The target was putative Fe(2+) transport protein A from Helicobacter pylori: MTLNEAIKDKTYEIVEIANCDEALKKRFLSFGIHEGVQCTLLHSSMKKATLSIKINRIQVALRSHEAQYLIIKESAQE

The starting binder was an antibody Fv: VH: QVQLQESGPGLVKPSQTLSLTCSFSGFSLSSLGSTVGWIRQPSGKGLEWLAHIYNVDLKFYNPSLKSRLTISKDTSKNQVSLKITSVTAADTAVYFCARTGPANFGLDSWGQGTLVTVSS VL: DIQMTQSTSSLSASVGDRVTITCRASQSIDDLLNWYQQKPGKAVKLLIYWADELESGVPSRFSGSGSGTDYTLTISSLQQEDFATYFCQQTYTEEYTFGQGTKLEIK

The two are predicted to dock like this:
């Protein structure tokens, strides 16, 4: 499943960054996004065009057309 | 509190290179997902975005001006610089620097701007 | 390039009026639109992000709406301090573009 399918207040692990251009990969790096990182969906805009996630205690925003490249699984509890 | 301040030459002759520096405080460019960028405004006209730079080696430029623009950063000095080569009278404007934090895509803090006049 | 058009370059209004300012994108931008206020001698101020989210510290008389290509900034009851120039901006791409601006003048 992709990050666009995440449920509010649930924690996920990013298991894959799908094939995307190098600029977007660098933008993910600028947020500290990489395989193995945990994130929590905090909210999405009313039309789900933008997602707000928590990574490493920091809130970051992603465009939904960026978030589609982030493949996730549910994290173990706690 | 976040503050940004532009500094520039005031007056530049045509064909020279315009160099601008943005000095900022209250945040670090090493903060995740933050950018610092440049916007200009000719007298009586609208805003034109020029470039921005991330905490990583990722830069974006206005496509119509890309061949003349270079943005760079000095993280240890909390500075971001812009160079515009081969200036003409069309480059006369107030130049602003501004930042975007990670939580949204808004330019949430702007400098006051610095006027640069290109004149022979 | 995504072009942003503010078809009204200036607008006259009186204190207490309800004012709307429009912005059109050349393609759908998925509500990735900001509004800014510029006053002489003051730093440019972010008012609204994501088309309708109010930036912290911005008075509630400001609101944003719209979708797809058509967006609106509304001031529900105009105050003396609201006379300024207003710009929209798309953030759908990293190559940001601004509308031409709408100057709100006292009638």
């Amino acid at each position: 499943m992709t990050l666009n399918e995440a449920i509010k207040d649930k924690t996920y692990e990013i298991v894959e960054i799908a094939n995307c251009d190098e600029a977007l990969k660098k933008r993910f790096l600028s947020f500290g996004i990489h395989e193995g990182v945990q994130c929590t969906l905090l909210h999405s805009s009313m039309k789900k065009a933008t997602l707000s996630i928590k990574i490493n205690r920091i809130q970051v925003a992603l465009r939904s057309h960026e978030a589609q490249y982030l493949i996730i699984k549910e994290s173990a509890q706690e | 509190q976040v503050q940004l301040q532009e500094s520039g030459p005031g007056l530049v002759k045509p064909s020279q290179t315009l160099s601008l520096t943005c000095s900022f405080s209250g945040f670090s460019l090493s903060s995740l997902g933050s950018t610092v960028g440049w916007i200009r405004q000719p007298s009586g006209k609208g805003l034109e975005w020029l470039a921005h730079i991330y905490n990583v080696d990722l830069k974006f430029y206005n496509p119509s001006l890309k061949s003349r623009l270079t943005i760079s950063k000095d993280t240890s000095k909390n500075q971001v610089s812009l160079k515009i080569t081969s200036v003409t009278a069309a480059d006369t404007a107030v130049y602003f620097c501004a930042r975007t934090g990670p939580a949204n895509f808004g330019l949430d803090s702007w400098g006051q701007g610095t006027l640069v006049t290109v004149s022979s | 390039d995504i072009q942003m058009t503010q078809s009204t370059s200036s607008l006259s209004a009186s204190v207490g009026d309800r004012v709307t300012i429009t912005c059109r994108a050349s393609q759908s931008i998925d509500d990735l639109l900001n509004w800014y206020q510029q006053k002489p001698g003051k730093a440019v101020k972010l008012l609204i992000y994501w088309a309708d989210e109010l930036e912290s510290g911005v008075p509630s008389r400001f609101s944003g709406s719209g979708s797809g290509t058509d967006y609106t900034l509304t001031i529900s009851s105009l105050q003396q301090e609201d006379f300024a120039t207003y710009f929209c901006q798309q953030t759908y791409t990293e190559e940001y573009t601004f509308g031409q601006g709408t100057k709100l003048e006292i009638k």

The site spanned a target helix carrying Lys26, Arg27 and Ser30, and neighboring strands carrying Thr50, Ala61 and Arg63. The heavy chain (HC) covered the helix and reached the strands with CDR-H3, while the light chain (LC) gathered around Thr50 and Arg63. Binder residues are marked HC or LC here and numbered sequentially along each chain; unmarked residues are the target's. All structures and changes in binding came from computation, and none was measured.

The first mutant combined LC Leu32Trp in CDR-L1 with LC Glu94Asp in CDR-L3. The leucine had rested against Arg63, and the glutamate had formed salt bridges with Arg27 and Arg63 while sitting near the like-charged Glu66. Relative to the starting design, the pair did not appreciably alter the predicted association with the target, so the start remained the incumbent, the best design so far. The tryptophan hydrogen-bonded to the Ala49 backbone and touched Thr50, Leu62 and Arg63, and the aspartate kept both bridges. However, HC Phe105 lost contact with Ala61 and Leu62, which may have offset the gains.

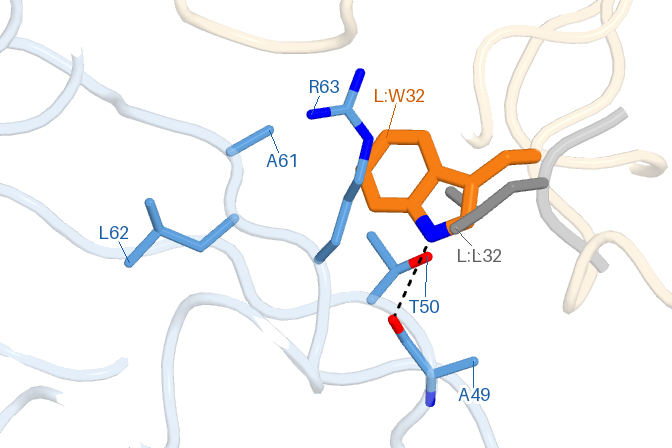
LC Leu32Trp is shown beside target Ala49, Thr50, Leu62 and Arg63, with the old side chain gray, the new one orange and the target's residues blue. Throughout, dashed lines are the polar contacts of just the one model drawn; the text follows the consensus of the predictions, so the two can differ.

The next mutant joined LC Leu32Trp and LC Glu94Asp to LC Thr91Val, at a CDR-L3 position whose backbone had hydrogen-bonded to Arg63. The computed effect on binding was essentially null. Valine preserved that bond, as might be expected when the main chain does the work. The tryptophan settled as before, while the aspartate bridged only to Arg63.

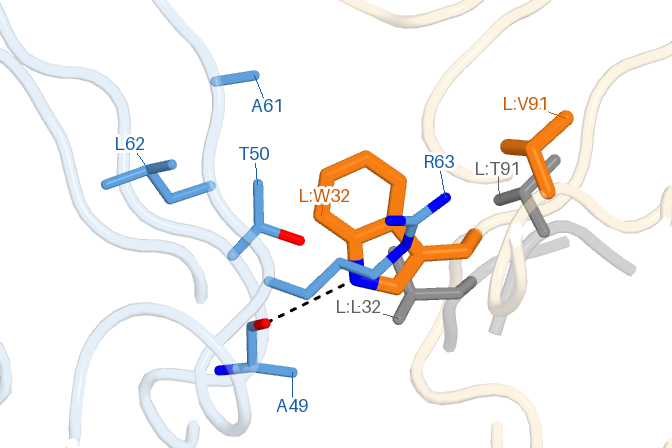
LC Leu32Trp and LC Thr91Val are shown with target Ala49, Thr50 and Arg63.

HC Val56Ser, LC Tyr92His and LC Tyr96Gln came together. The valine, in CDR-H2, had leaned on Leu29 and Ser30. In CDR-L3, LC Tyr92 had lain against His65 and made backbone hydrogen bonds to it and Arg63, while LC Tyr96 had only grazed Arg63. The takeaway was that predicted binding deteriorated. Histidine preserved its predecessor's contacts, but glutamine found no lasting partner. Serine hydrogen-bonded to Ser30 and let go of Leu29, and HC Asp57 lost its backbone bond to Lys26. Giving up nonpolar contact on the helix may have hurt, though no substitution was tested alone.

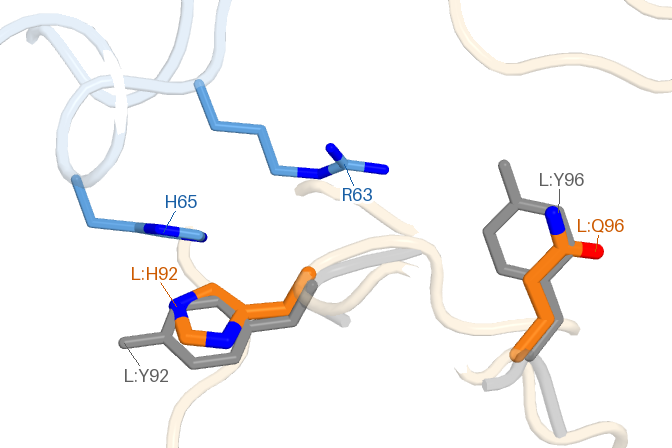
LC Tyr92His and LC Tyr96Gln are shown with target Arg63 and His65.

LC Asp31Glu and LC Glu94Asp changed the lengths of two acidic side chains. The former, in CDR-L1, had been paired with Lys47, and the latter with Arg27 and Arg63. Placed in the incumbent, these substitutions seemed inconsequential for predicted binding. LC Glu31 kept its salt bridge and added packing against Lys47, whereas LC Asp94 held Arg63 but lost Arg27. With both charges preserved, the small differences may have canceled.

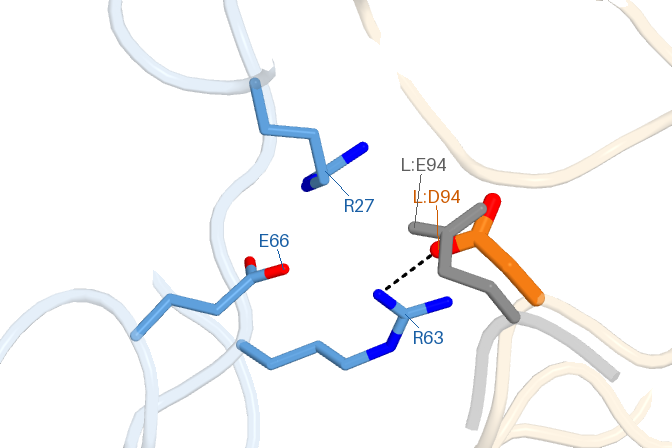
LC Glu94Asp is shown with target Arg27, Arg63 and Glu66.

HC Phe105Tyr added a hydroxyl to a CDR-H3 ring that had nestled among Arg27, Ala61, Leu62 and Arg63. Modeling suggested that the binder retained about the same affinity, and the incumbent stayed. Tyrosine hydrogen-bonded to Arg27, Glu66 and the backbones of Ala61 and Arg63, but no longer touched Leu62. A hydroxyl must shed water to enter an interface, so its new bonds may only have repaid that cost.

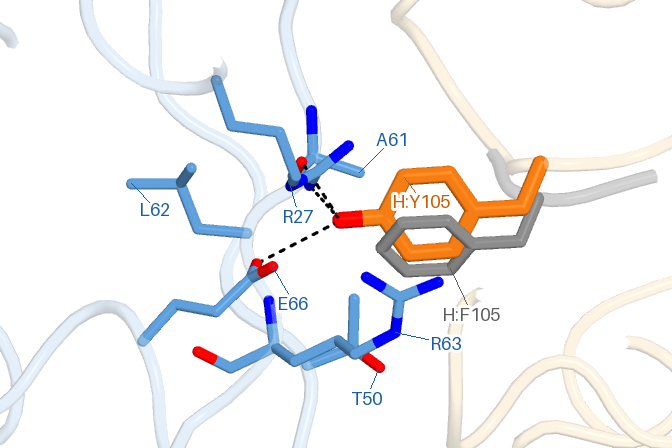
HC Phe105Tyr is shown among target Arg27, Ala61, Arg63 and Glu66.

HC Phe105Tyr then returned alongside HC Val56Met, at the contact with Leu29 and Ser30, and LC Thr91Gln, at the backbone bond to Arg63. Relative to the incumbent, the trio greatly weakened the predicted association. The binder could not be placed reliably, leaving no contacts to interpret. Since the tyrosine alone had been tolerated, suspicion fell on the two longer side chains or on the combination.

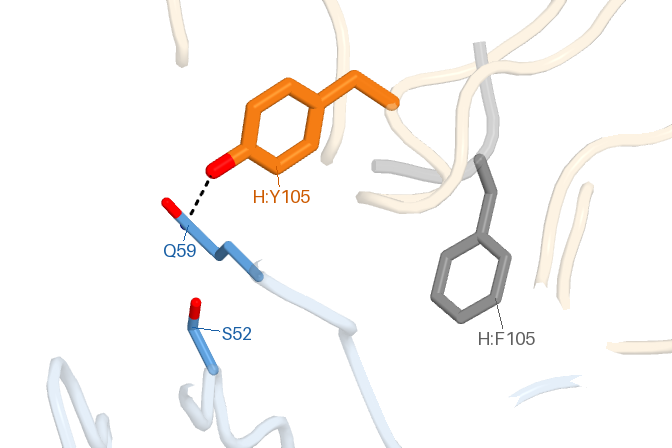
HC Phe105Tyr is shown near target Ser52 and Gln59, with the old binder superimposed on the new pose.

Another mutant grouped LC Asp30Glu with LC Leu32Trp and LC Glu94Asp. LC Asp30, in CDR-L1, had touched Ala49, while the other two positions had both met Arg63. The predicted effect was favorable, and all three substitutions entered the incumbent. The tryptophan bonded to the Ala49 backbone and spread across Thr50, Ala61, Leu62 and Arg63, and the aspartate bridged both arginines. Only LC Asp30Glu distinguished this mutant from the first, so it apparently tipped the balance in this background. Its own contact, still with Ala49, did not explain why.

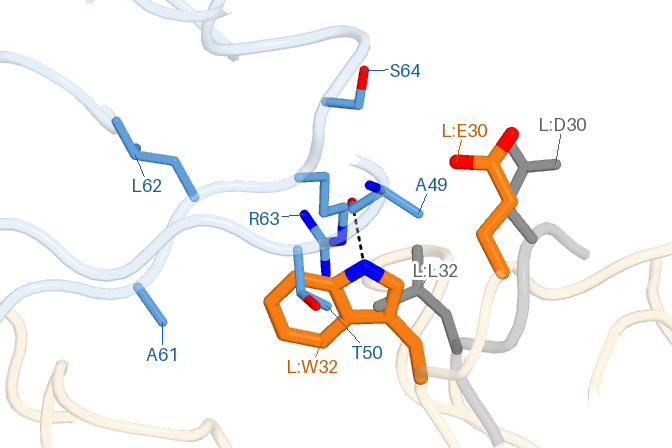
LC Leu32Trp and LC Asp30Glu are shown with target Ala49, Thr50, Arg63 and Ser64.

HC Thr35Val replaced a hydroxyl with a methyl at a CDR-H1 position that had no persistent contact with the target. Here, predicted binding improved, and the substitution was carried forward. Valine did not engage the target either, but HC Asn55 gained a hydrogen bond to Ser30, while HC Phe105 came away from Arg63. The benefit was presumably indirect, perhaps through the packing that supported the HC loops.

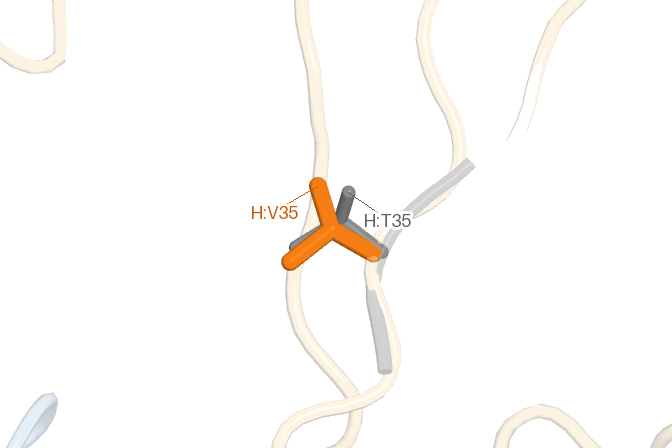
HC Thr35Val is shown with no target residue close enough to draw.

HC Tyr54Asp and HC Val56Gln both fell in CDR-H2. The tyrosine had lain against Arg27 and hydrogen-bonded to it, and the valine by now touched Lys26, Leu29 and Ser30. In the incumbent, the pair appeared unfavorable to modeled binding. Aspartate bonded to Ser30 instead of Arg27, and glutamine kept Leu29 and Ser30 but lost Lys26. The neighboring HC Asp57 also lost its backbone bond to Lys26. An acid might look like a natural partner for arginine, but this short one probably lacked the ring's reach and surface.

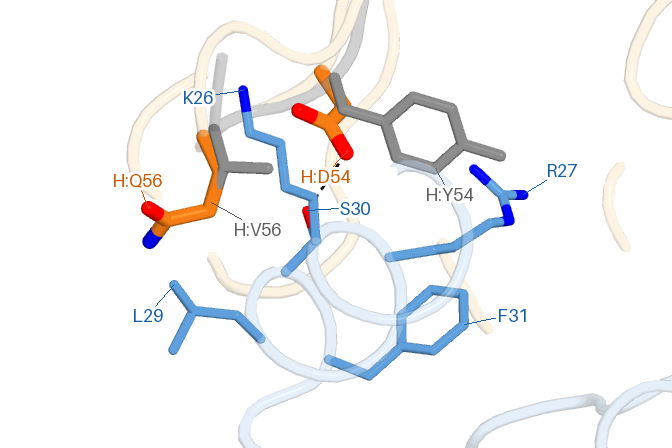
HC Val56Gln and HC Tyr54Asp are shown with target Lys26, Arg27, Leu29 and Ser30.

HC Asn55His changed the CDR-H2 residue between those two, which had touched Ser30 and hydrogen-bonded to it. Modeling suggested that the binder lost affinity. Histidine still touched Ser30, but its hydrogen bond went to the serine's backbone. The compact amide may have fitted this spot better than a ring did.

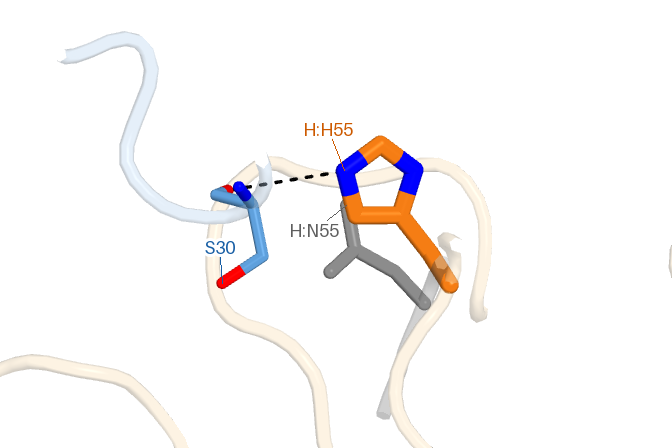
HC Asn55His is shown beside target Ser30.

HC Leu107Thr, at a CDR-H3 position without a steady target partner, was paired with LC Thr91Val, at the backbone bond to Arg63. Relative to the incumbent, they slightly strengthened the predicted association, and both were kept. The threonine stayed off the target and the valine preserved the bond. Elsewhere, LC Trp50 gained contact with Ser52, but the losses included the salt bridge from LC Asp94 to Arg27. These contacts did not readily explain the small gain.

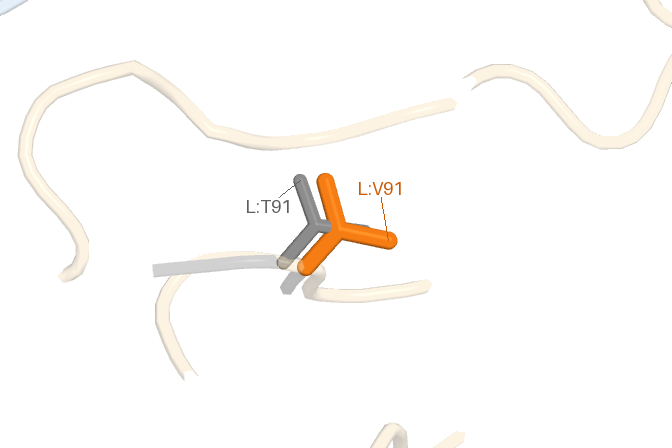
LC Thr91Val is shown without any target residue near enough to include.

HC Thr100Ile put a larger, nonpolar side chain at another CDR-H3 position that had not consistently touched the target. Its computed effect on binding was favorable, making this mutant the incumbent. Isoleucine made no lasting target contact either. HC Asp57 gained a salt bridge to Lys26, although some packing elsewhere disappeared, including that of HC Pro102 against Phe31. As with HC Thr35Val, a change within the antibody may have adjusted how its loops met the helix.

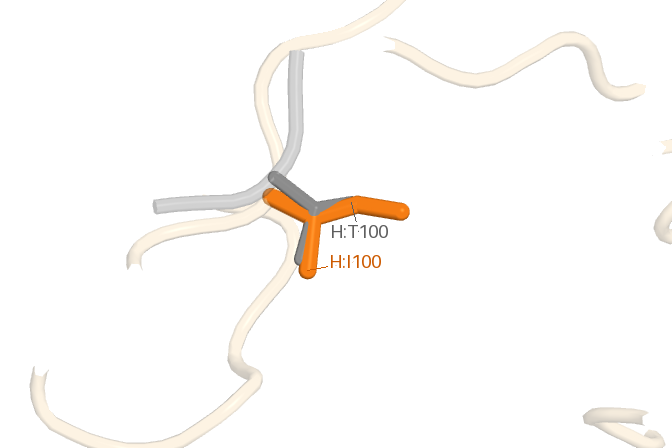
HC Thr100Ile is shown with no target residue within drawing distance.

HC Val56Lys, HC Leu58Ile and HC Asn104Ser were tried together. The valine had contacted Lys26, Leu29 and Ser30, the CDR-H2 leucine had lain along Ala23, Lys26 and Arg27, and the CDR-H3 asparagine had just brushed Ala61. The upshot was that predicted binding deteriorated sharply. No trustworthy arrangement of the complex emerged. A lysine facing an already positive helix was a plausible cause, as was altered branching at HC position 58, but the effects could not be separated.

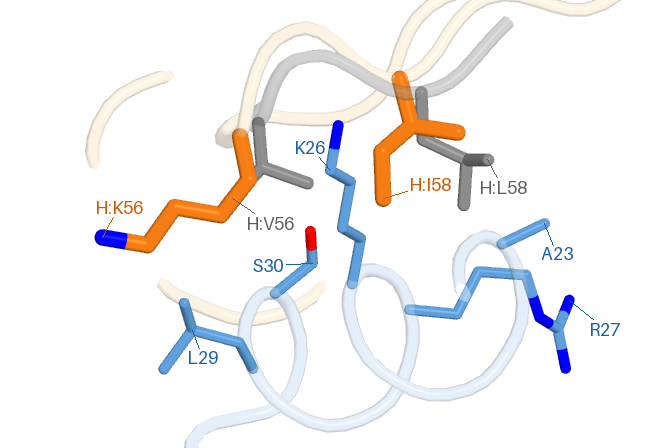
HC Leu58Ile and HC Val56Lys are shown with target Ala23, Lys26, Arg27, Leu29 and Ser30.

HC Tyr54Asp, HC Asn55Tyr and HC Leu58Tyr changed the CDR-H2 residues that had met Arg27, Ser30 and the stretch around Lys26, respectively. This combination seemed strongly unfavorable to predicted binding. The binder's position was too uncertain for contacts to be assigned. Removing one ring and introducing two others may have spoiled the loop's fit to the helix.

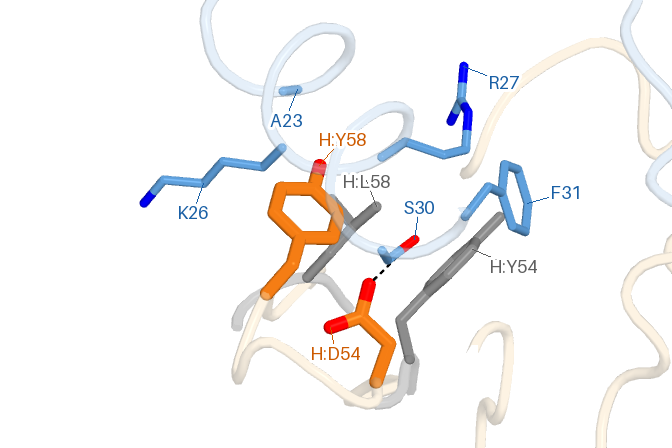
HC Leu58Tyr and HC Tyr54Asp are shown with target Ala23, Lys26, Arg27 and Ser30.

LC Trp50Leu replaced a CDR-L2 ring that had covered His43, Thr50 and Ser52. Modeling suggested that the binder lost a great deal of affinity, and the incumbent stood. Of those residues, leucine reached only Thr50, and a new hydrogen bond from LC Glu53 to His43 did not compensate. This face of the strands probably needed the breadth of an indole as well as its hydrophobicity.

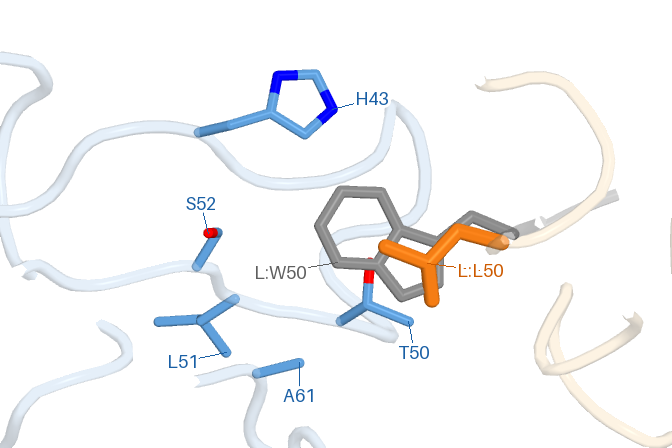
LC Trp50Leu is shown with target His43, Thr50 and Ser52.

The best design overall carried HC Thr35Val, HC Thr100Ile, HC Leu107Thr, LC Asp30Glu, LC Leu32Trp, LC Thr91Val and LC Glu94Asp. It had a confidently modeled interface and was predicted to bind far better than the start.

Its sequence was: VH: QVQLQESGPGLVKPSQTLSLTCSFSGFSLSSLGSVVGWIRQPSGKGLEWLAHIYNVDLKFYNPSLKSRLTISKDTSKNQVSLKITSVTAADTAVYFCARIGPANFGTDSWGQGTLVTVSS VL: DIQMTQSTSSLSASVGDRVTITCRASQSIEDWLNWYQQKPGKAVKLLIYWADELESGVPSRFSGSGSGTDYTLTISSLQQEDFATYFCQQVYTDEYTFGQGTKLEIK

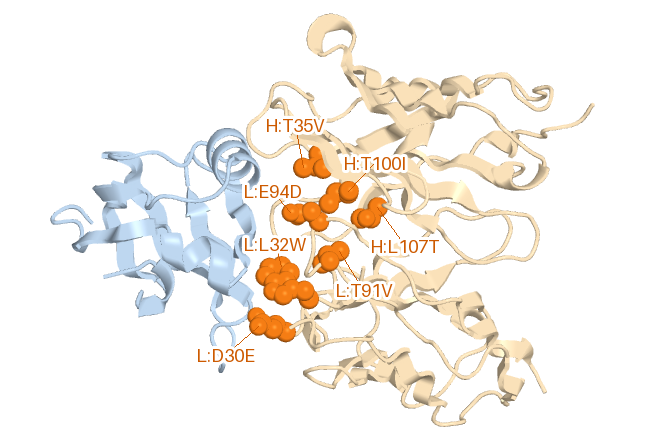
The final complex is shown with the target pale blue, the binder pale orange and the side chains that differ from the start as orange spheres.

Along the target helix, the predictions favored the original CDR-H2: aromatic HC Tyr54 against Arg27, the small amide of HC Asn55 at Ser30, nonpolar HC Val56 and HC Leu58 on the helix surface, and acidic HC Asp57 at Lys26. Over the strands they favored broad rings, most clearly LC Trp50, with LC Trp32 advancing only as part of a combination. Arg63 was held by an acid at LC position 94 and by the backbone of LC residues 91 to 93, while Ala61 met the backbone of HC Pro102 and the ring of HC Phe105. Away from direct contact, nonpolar branched residues were preferred to threonine at HC positions 35 and 100.

The predictions argued against shrinking LC Trp50 or putting a ring at HC position 55. They also disfavored every mutant that replaced HC Tyr54, HC Val56 or HC Leu58, although those substitutions always came with others. Extra hydrogen bonds alone, as at HC position 105, were not enough to improve predicted binding.